# Side-chain swaps in a nanobody against a PAC domain-containing protein

The target is a PAC domain-containing protein from a Herpetosiphonaceae bacterium.

Target sequence: MTTRGENAATPIVKGGWLYTDAASVQLDTPAWIAWLKGHTTFYLEAPEGTFTARQEKRWDGQFWYAYRRHQGKLHKAYLGKAEDITKERLLSVASKLTAKAGA

Starting nanobody (both chains are numbered sequentially): EVQLVESGGGLVQPGGSLRLSCAASGYTVEDSDDGWYRQAPGKGREFVAAILDEVSTKYADSVKGRFTISRDNSKNTVYLQMNSLRAEDTAVYYCAADLGFPSDPLYWGQGTQVTVSS

Co-folded model of the target and the binder:
């Protein structure tokens, strides 16, 4: 969930770290998994590509999905449950979305 | 536009098998999540199974080990293989699709009846 106050910046994942207004969280740690379970969105920046991630209630569960808009079209890919979202998974999905967008 | 058409339902004895099909049009199943729900008389709609990408699936506990969801991208079709059927599996089975617009509802088919009875 994005807070709306004096600071509305979407959290950013890059270089193996999550950057929020309040803290930096290292990926592939228990703190990263805990953050994912308590929040609903982040933006990924990587050489492999970029996307907006969202946690959604679907299929009798809560799952993260990656979204990338290219030339007016929205491209979607499944990321995983919080405990399955590693740095490697994020980069793999970034590559997949880049390929879907026809890059 | 988006359409989902289920088929393959019918009457089957306990312990038997059926394969349900969901033919999709208006979108590409490879690019979406697809799944199955079921609704027995007098009950709410219950999640059965979903395919989220080429290797990621989810099953309700009540069907795990007996049902297998799959897809054939060349036919734009999603399948539910149902083995070891039980009387409690009797329901209308609905195919559903999530095309990635979180504010949009799931797309639903019209359902196919599965009846497990001696």
């Amino acid at each position: 969930m994005t807070t709306r106050g004096e600071n509305a910046a979407t959290p950013i994942v890059k270089g193996g770290w999550l950057y929020t207004d309040a803290a930096s969280v290292q990926l592939d740690t228990p703190a990263w998994i805990a953050w994912l379970k308590g929040h609903t969105t982040f933006y990924l920046e990587a050489p492999e590509g970029t996307f907006t991630a969202r946690q959604e209630k679907r299929w009798d569960g809560q799952f993260w999905y990656a979204y990338r808009r290219h030339q007016g079209k929205l491209h979607k890919a499944y990321l995983g449950k919080a405990e399955d979202i590693t740095k490697e998974r994020l980069l793999s999905v970034a590559s997949k979305l880049t390929a879907k967008a026809g890059a | 536009e988006v359409q989902l058409v289920e088929s393959g339902g019918g009457l089957v004895q306990p312990g038997g098998s059926l394969r349900l099909s969901c033919a999709a049009s208006g979108y590409t199943v490879e690019d979406s999540d697809d799944g199955w729900y079921r609704q027995a008389p007098g009950k709410g709609r219950e999640f059965v199974a979903a395919i989220l990408d080429e290797v990621s699936t989810k099953y309700a506990d009540s069907v795990k080990g007996r049902f297998t969801i799959s897809r054939d991208n060349s036919k734009n079709t999603v399948y539910l293989q149902m083995n070891s059927l039980r009387a409690e599996d009797t329901a209308v089975y609905y195919c559903a699709a999530d095309l990635g617009f979180p504010s949009d509802p799931l797309y639903w088919g019209q359902g196919t009846q599965v009846t497990v009875s001696s």

All structures here are computer models, and all effects on binding are predictions rather than measurements.

## 1. What does K58G+D104E do?

The mutant is predicted to bind far more weakly than its parent, the starting design, and has no reliable pose. Binder K58, in CDR2, hydrogen-bonds to the backbone of target W59 and D60 and rests against F63. Glycine cannot supply that reach, whereas E104 retains the backbone through which binder D104 bonds to target R58. Losing the lysine is the likelier cause.

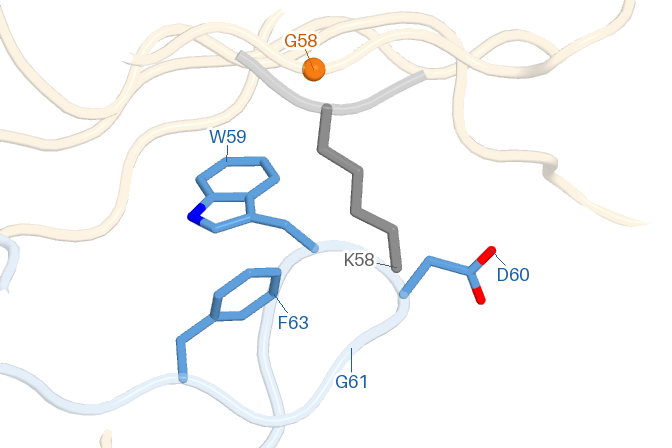
K58G near target W59, D60 and F63, with the old side chain gray, the new one orange and target residues blue. These views use one predicted model apiece and draw its polar contacts as dashes; the description keeps to bonds found in a majority of the models.

## 2. How does D34N+P102Y fare?

Predicted binding is about the same, so the parent stays. Binder position 34 only grazes target W59 either way. In CDR3, Y102 keeps proline's contacts with target R54 and E56, loses Y67 and adds a backbone hydrogen bond to R58. Binder D33 and D98 each lose a link to target K76, so gains and losses may cancel.

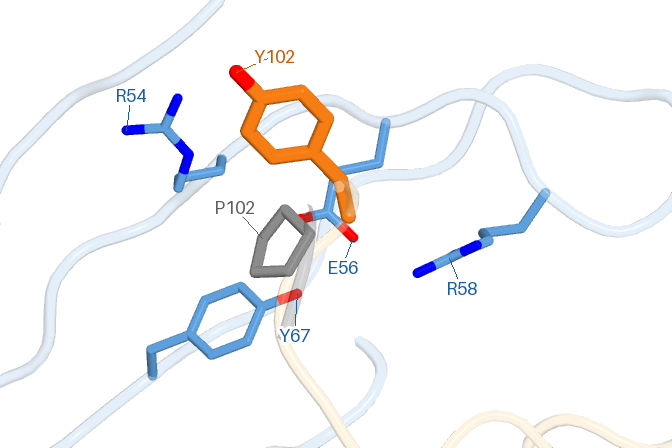
P102Y with target R54, E56, R58 and Y67.

## 3. What happens with D53E+P102D?

This mutant is expected to bind much more weakly. Binder E53 keeps aspartate's contacts with target Y78 and R89 and adds a salt bridge to K96. Binder D102, however, makes no lasting contact where proline lay against target R54, E56 and Y67. An acid may sit poorly near E56, though either swap could be responsible.

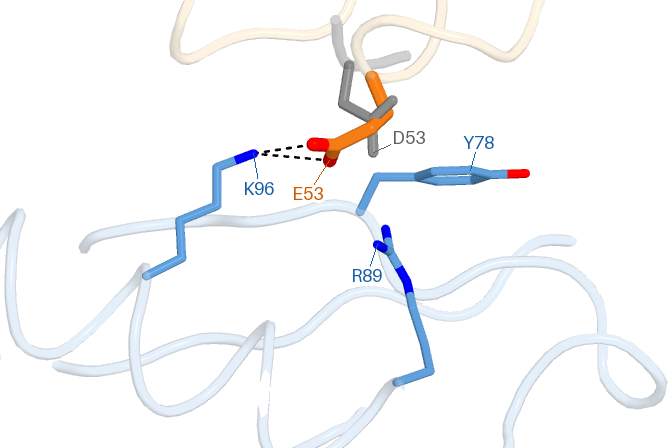
D53E with target Y78, R89 and K96.

## 4. What comes of D53Q+D104Y?

The model predicts far weaker binding. Neutral Q53 on the binder gives up the salt bridge to target R89, instead bonding to the K76 backbone and touching A77 and Y78. Binder Y104 preserves the backbone bond to target R58. Losing acidic side chains plausibly hurts against so basic a surface.

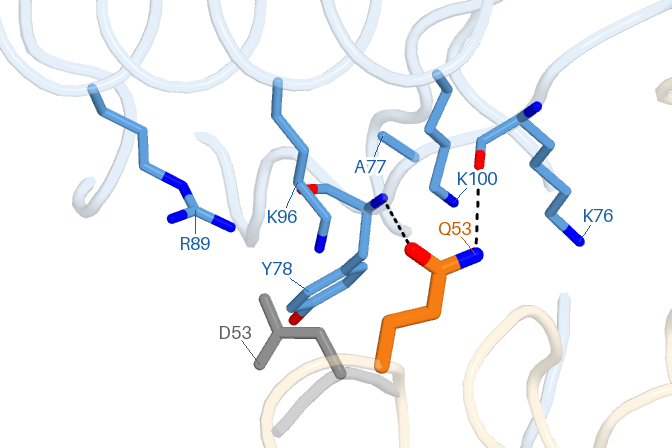
D53Q with target K76, A77, Y78 and R89.

## 5. How does D53E+G100A compare?

It is predicted to bind far more weakly, and its placement is uncertain. Binder G100 skims target Y67, L74 and K76. Even a methyl group might crowd that spot or strain CDR3, but D53E also appeared in mutant 3 and may share the blame.

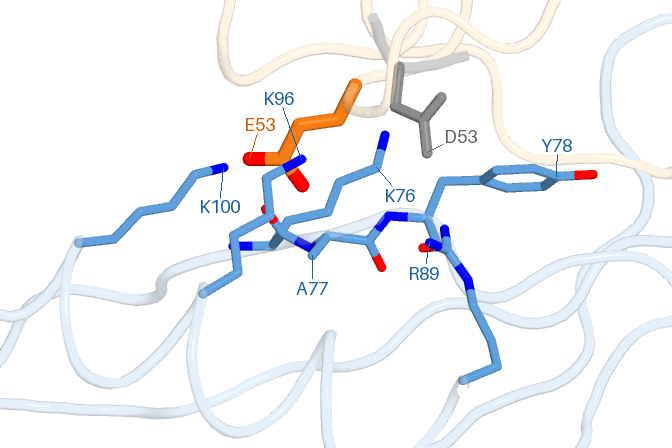
D53E, overlaid on the earlier design's pose, with target Y78, R89 and K96.

## 6. What does L52V+G100E change?

Predicted binding is much weaker, with no dependable pose. Binder L52 nestles among target W59, F63 and Y78, and the shorter valine may fall short of those rings. Glutamate also adds bulk and charge in place of the binder's flexible G100.

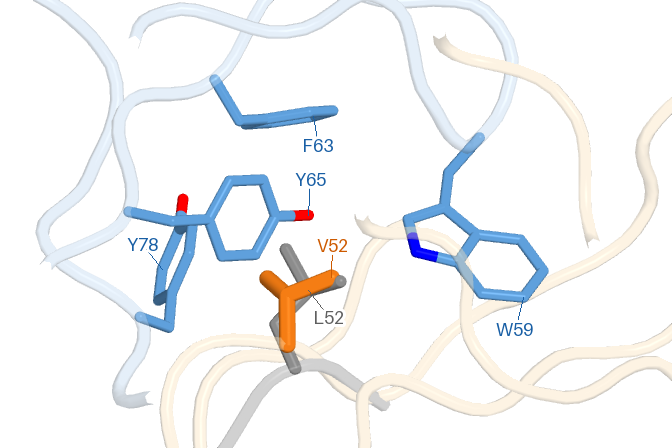
L52V, overlaid on the earlier design's pose, with target W59, F63 and Y78.

## 7. What is the effect of A50I+E54D?

The mutant is computed to bind far more weakly and finds no convincing pose. Binder A50 lies against target W59, where a branched isoleucine may not fit. Binder E54 has no regular contact to lose, which puts more suspicion on A50I.

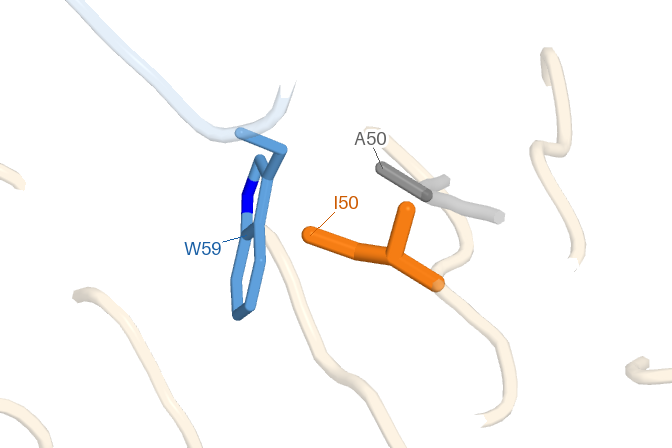
A50I beside target W59.

## 8. Where does L52T+F101N lead?

Much weaker binding is predicted, without a trustworthy pose. Both swaps make hydrophobic binder residues smaller and more polar: L52 against the target's aromatic rings, and F101 against target L74. Lost nonpolar contact is a reasonable guess.

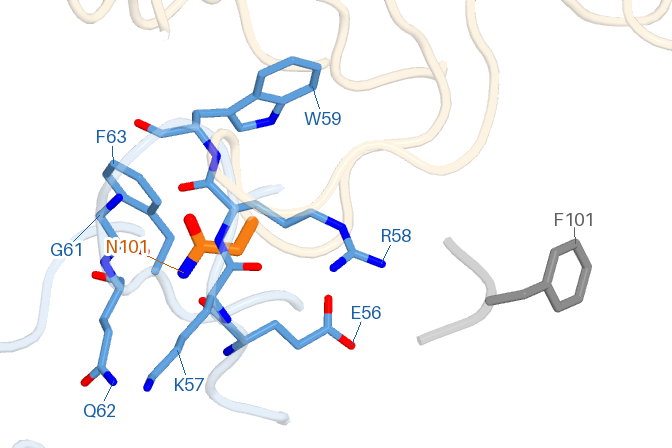
F101N, overlaid on the earlier design's pose, with target E56, R58, W59 and F63.

## 9. How does D53P+P102Y perform?

It is expected to bind far more weakly, and the model cannot place it reliably. Proline removes binder D53's charge, which pairs with target R89, and restricts the CDR2 backbone. Since P102Y was tolerated in mutant 2, D53P is the stronger suspect.

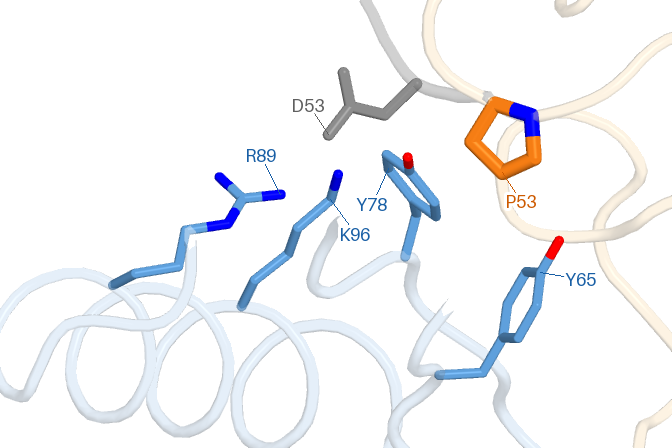
D53P with target Y78, R89 and K96.

## 10. What does D34F+G35I bring?

The prediction is for much weaker binding and an unresolved pose. Both CDR1 positions only brush target W59, so lost contacts explain little. The larger side chains may crowd that tryptophan or disturb the binder's fold.

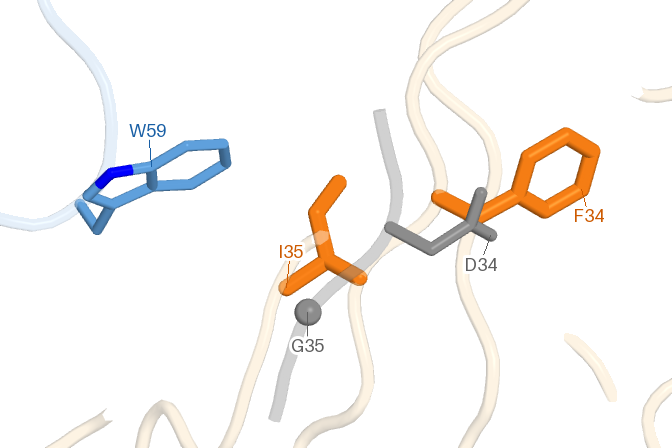
D34F+G35I beside target W59.

## 11. What happens with L52F+F101P?

This mutant is predicted to bind more tightly and becomes the parent. Binder F52 meets the same target W59, F63 and Y78 as leucine, and its broad ring may fill the space better. Binder P101 touches target L74 more lightly than phenylalanine did, and binder D104 loses its bond to target R58. Proline might compensate by stiffening CDR3, but neither swap is tested alone.

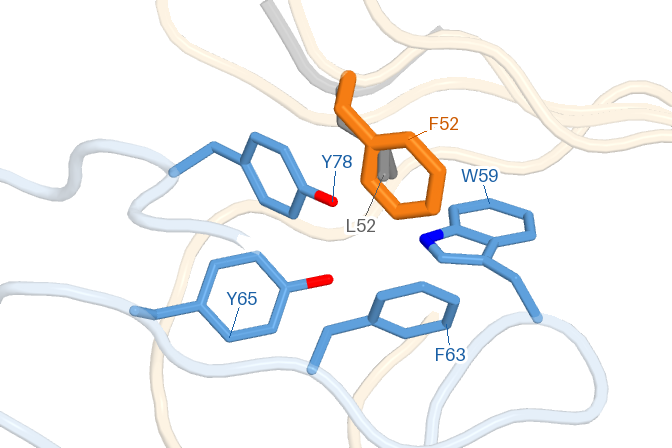
L52F with target W59, F63, Y65 and Y78.

## 12. How does A50F+S56Y fare?

Against the new parent, it is predicted to bind far more weakly, with no settled pose. Large rings replace binder A50, against target W59, and binder S56, against target Y78. Together with mutant 7, this suggests little spare room at position 50.

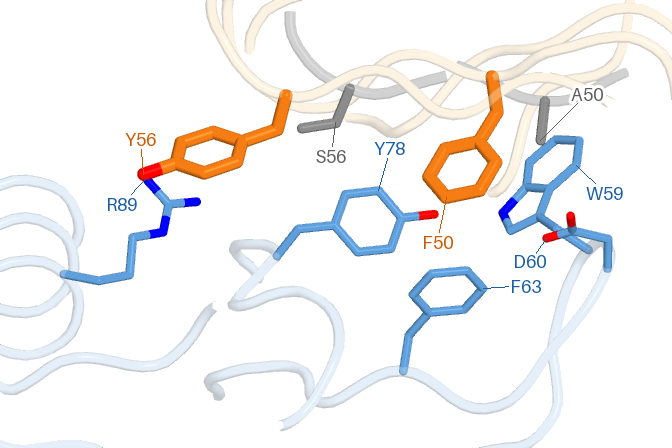
A50F+S56Y with target W59, F63 and Y78.

## 13. What comes of F52Y+S56L?

Computed binding is much weaker, and the pose is unreliable. Tyrosine adds a hydroxyl where binder F52 sits among the target's rings, possibly burying it without a partner. Leucine again enlarges binder S56 beside target Y78, so crowding is another candidate.

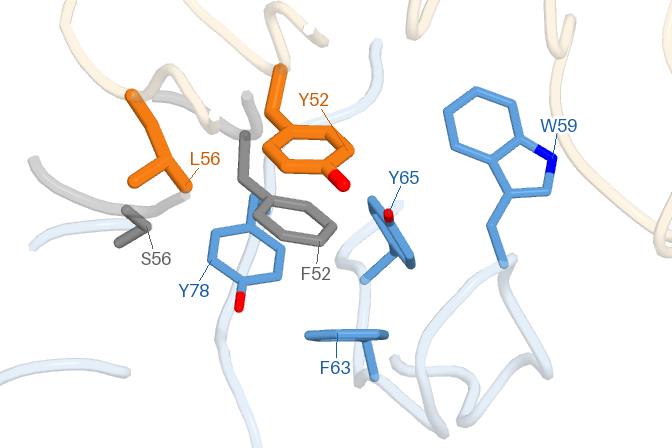
F52Y+S56L with target W59, F63 and Y78.

## 14. What does D33N+P105N do?

The mutant is predicted to bind more weakly. Binder N33 keeps the hydrogen bonds to target W59 and Y65 but loses the salt bridge to K76, while binder N105 merely grazes target R58. Binder D104 regains its backbone bond, but D98 leaves target W59 and nears the like-charged E56. Mutant 2 tolerated losing the same salt bridge, so the shifts in CDR3 may matter too.

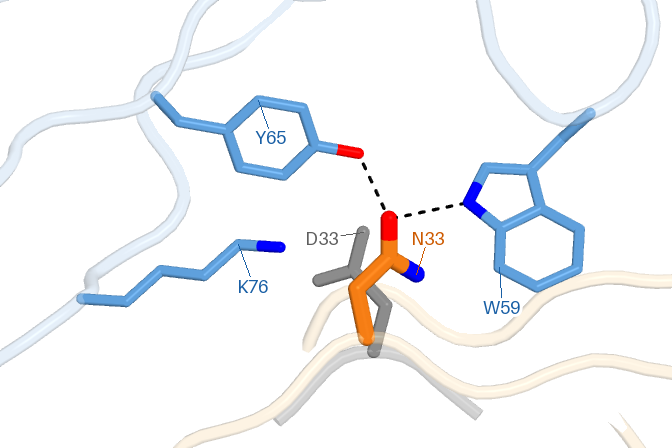
D33N with target W59, Y65 and K76.

## 15. How does G35I+G100Y compare?

Far weaker binding is expected, and no clear pose emerges. Binder G35 lies at the edge of target W59, and binder G100 beside target Y67 and K76. Both glycines may occupy spots too tight for large side chains.

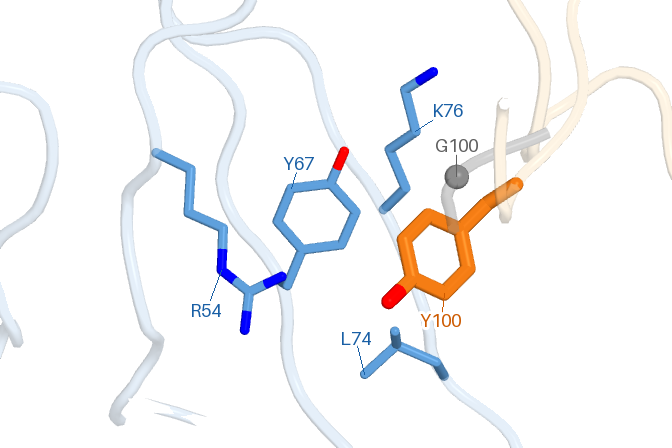
G100Y with target Y67, L74 and K76.

## 16. What is the effect of D33P+P105W?

It is predicted to bind much more weakly. Binder P33 touches target W59, Y65 and K76 but forms neither the hydrogen bonds nor the salt bridge, and binder W105 hardly reaches target R58. The drop exceeds that of mutant 14, where asparagine kept the hydrogen bonds, suggesting that they matter.

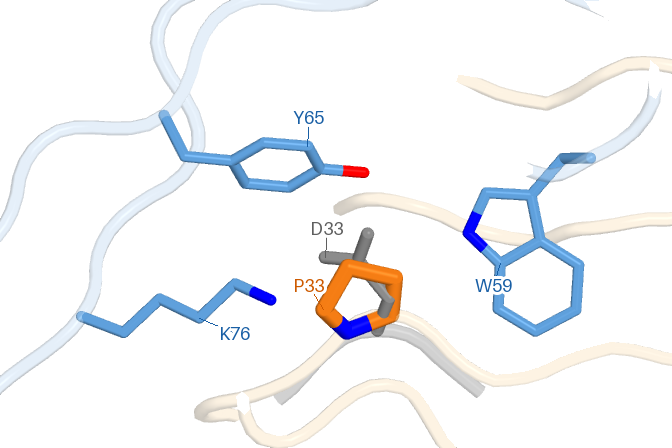
D33P with target W59, Y65 and K76.

## 17. Where does E54D+P102Y lead?

The mutant is predicted to bind more tightly and becomes the parent. Unlike the glutamate, binder D54 rests on target Y78 and pairs with R89. Binder D53 switches from R89 to target K96 and bonds to the Y78 backbone. Binder Y102 turns proline's faint contacts into packing against target R54 and a backbone bond to E56.

These gains apparently outweigh binder D33 losing its bridge to target K76 and binder S56 leaving target Y78. Both swaps appeared earlier in mutants that did not improve, so their value seems to depend on context.

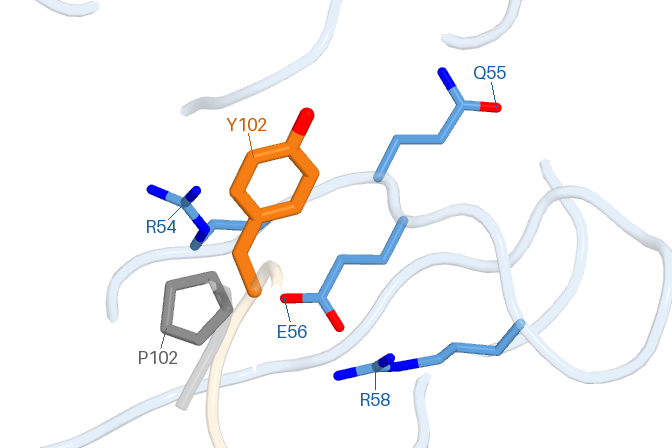
P102Y with target R54, E56 and R58.

## 18. What does D34N+D104E change?

Predicted binding is essentially unchanged, and the parent stays. Binder N34 still only grazes target W59. Binder E104 bonds to target R58 through its backbone, as D104 does in this parent, so the side chain probably matters little. That points back to K58G in mutant 1.

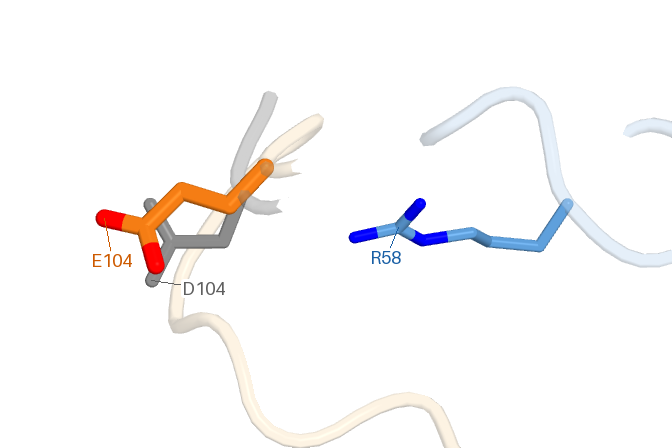
D104E beside target R58.

## Which design is best overall?

Mutant 17, carrying L52F+E54D+F101P+P102Y, has a confidently modelled interface and is predicted to bind far more tightly than the starting nanobody.

Final sequence: EVQLVESGGGLVQPGGSLRLSCAASGYTVEDSDDGWYRQAPGKGREFVAAIFDDVSTKYADSVKGRFTISRDNSKNTVYLQMNSLRAEDTAVYYCAADLGPYSDPLYWGQGTQVTVSS

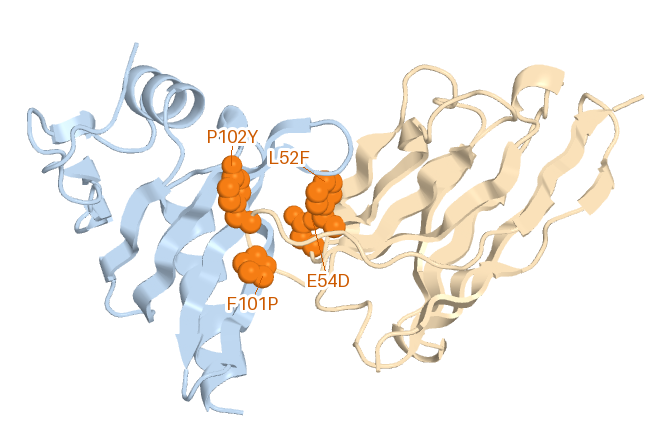
The final complex, with the target pale blue, the binder pale orange and side chains that differ from the start as orange spheres.

## What does this target want from a binder?

The predictions favor a close fit around target W59, supplied by binder Y37, F47, A50, A96 and L106, with F52 also meeting target F63 and Y78. They favor keeping binder D33 for hydrogen bonds to target W59 and Y65, and binder K58 for the backbone of target W59 and D60.

Acidic side chains suit the target's basic residues: binder D31 pairs with K100, D53 with K96, D54 with R89, and D98 with R58 and K76. In CDR3, the favored P101 lies against target Y67 and L74, and Y102 against target R54.

The predictions disfavor enlarging binder G35, A50, S56 or G100, replacing D53 or K58, putting proline at 33, or placing a smaller or hydroxyl-bearing residue at 52. Because every swap came with a partner, these preferences remain inferences.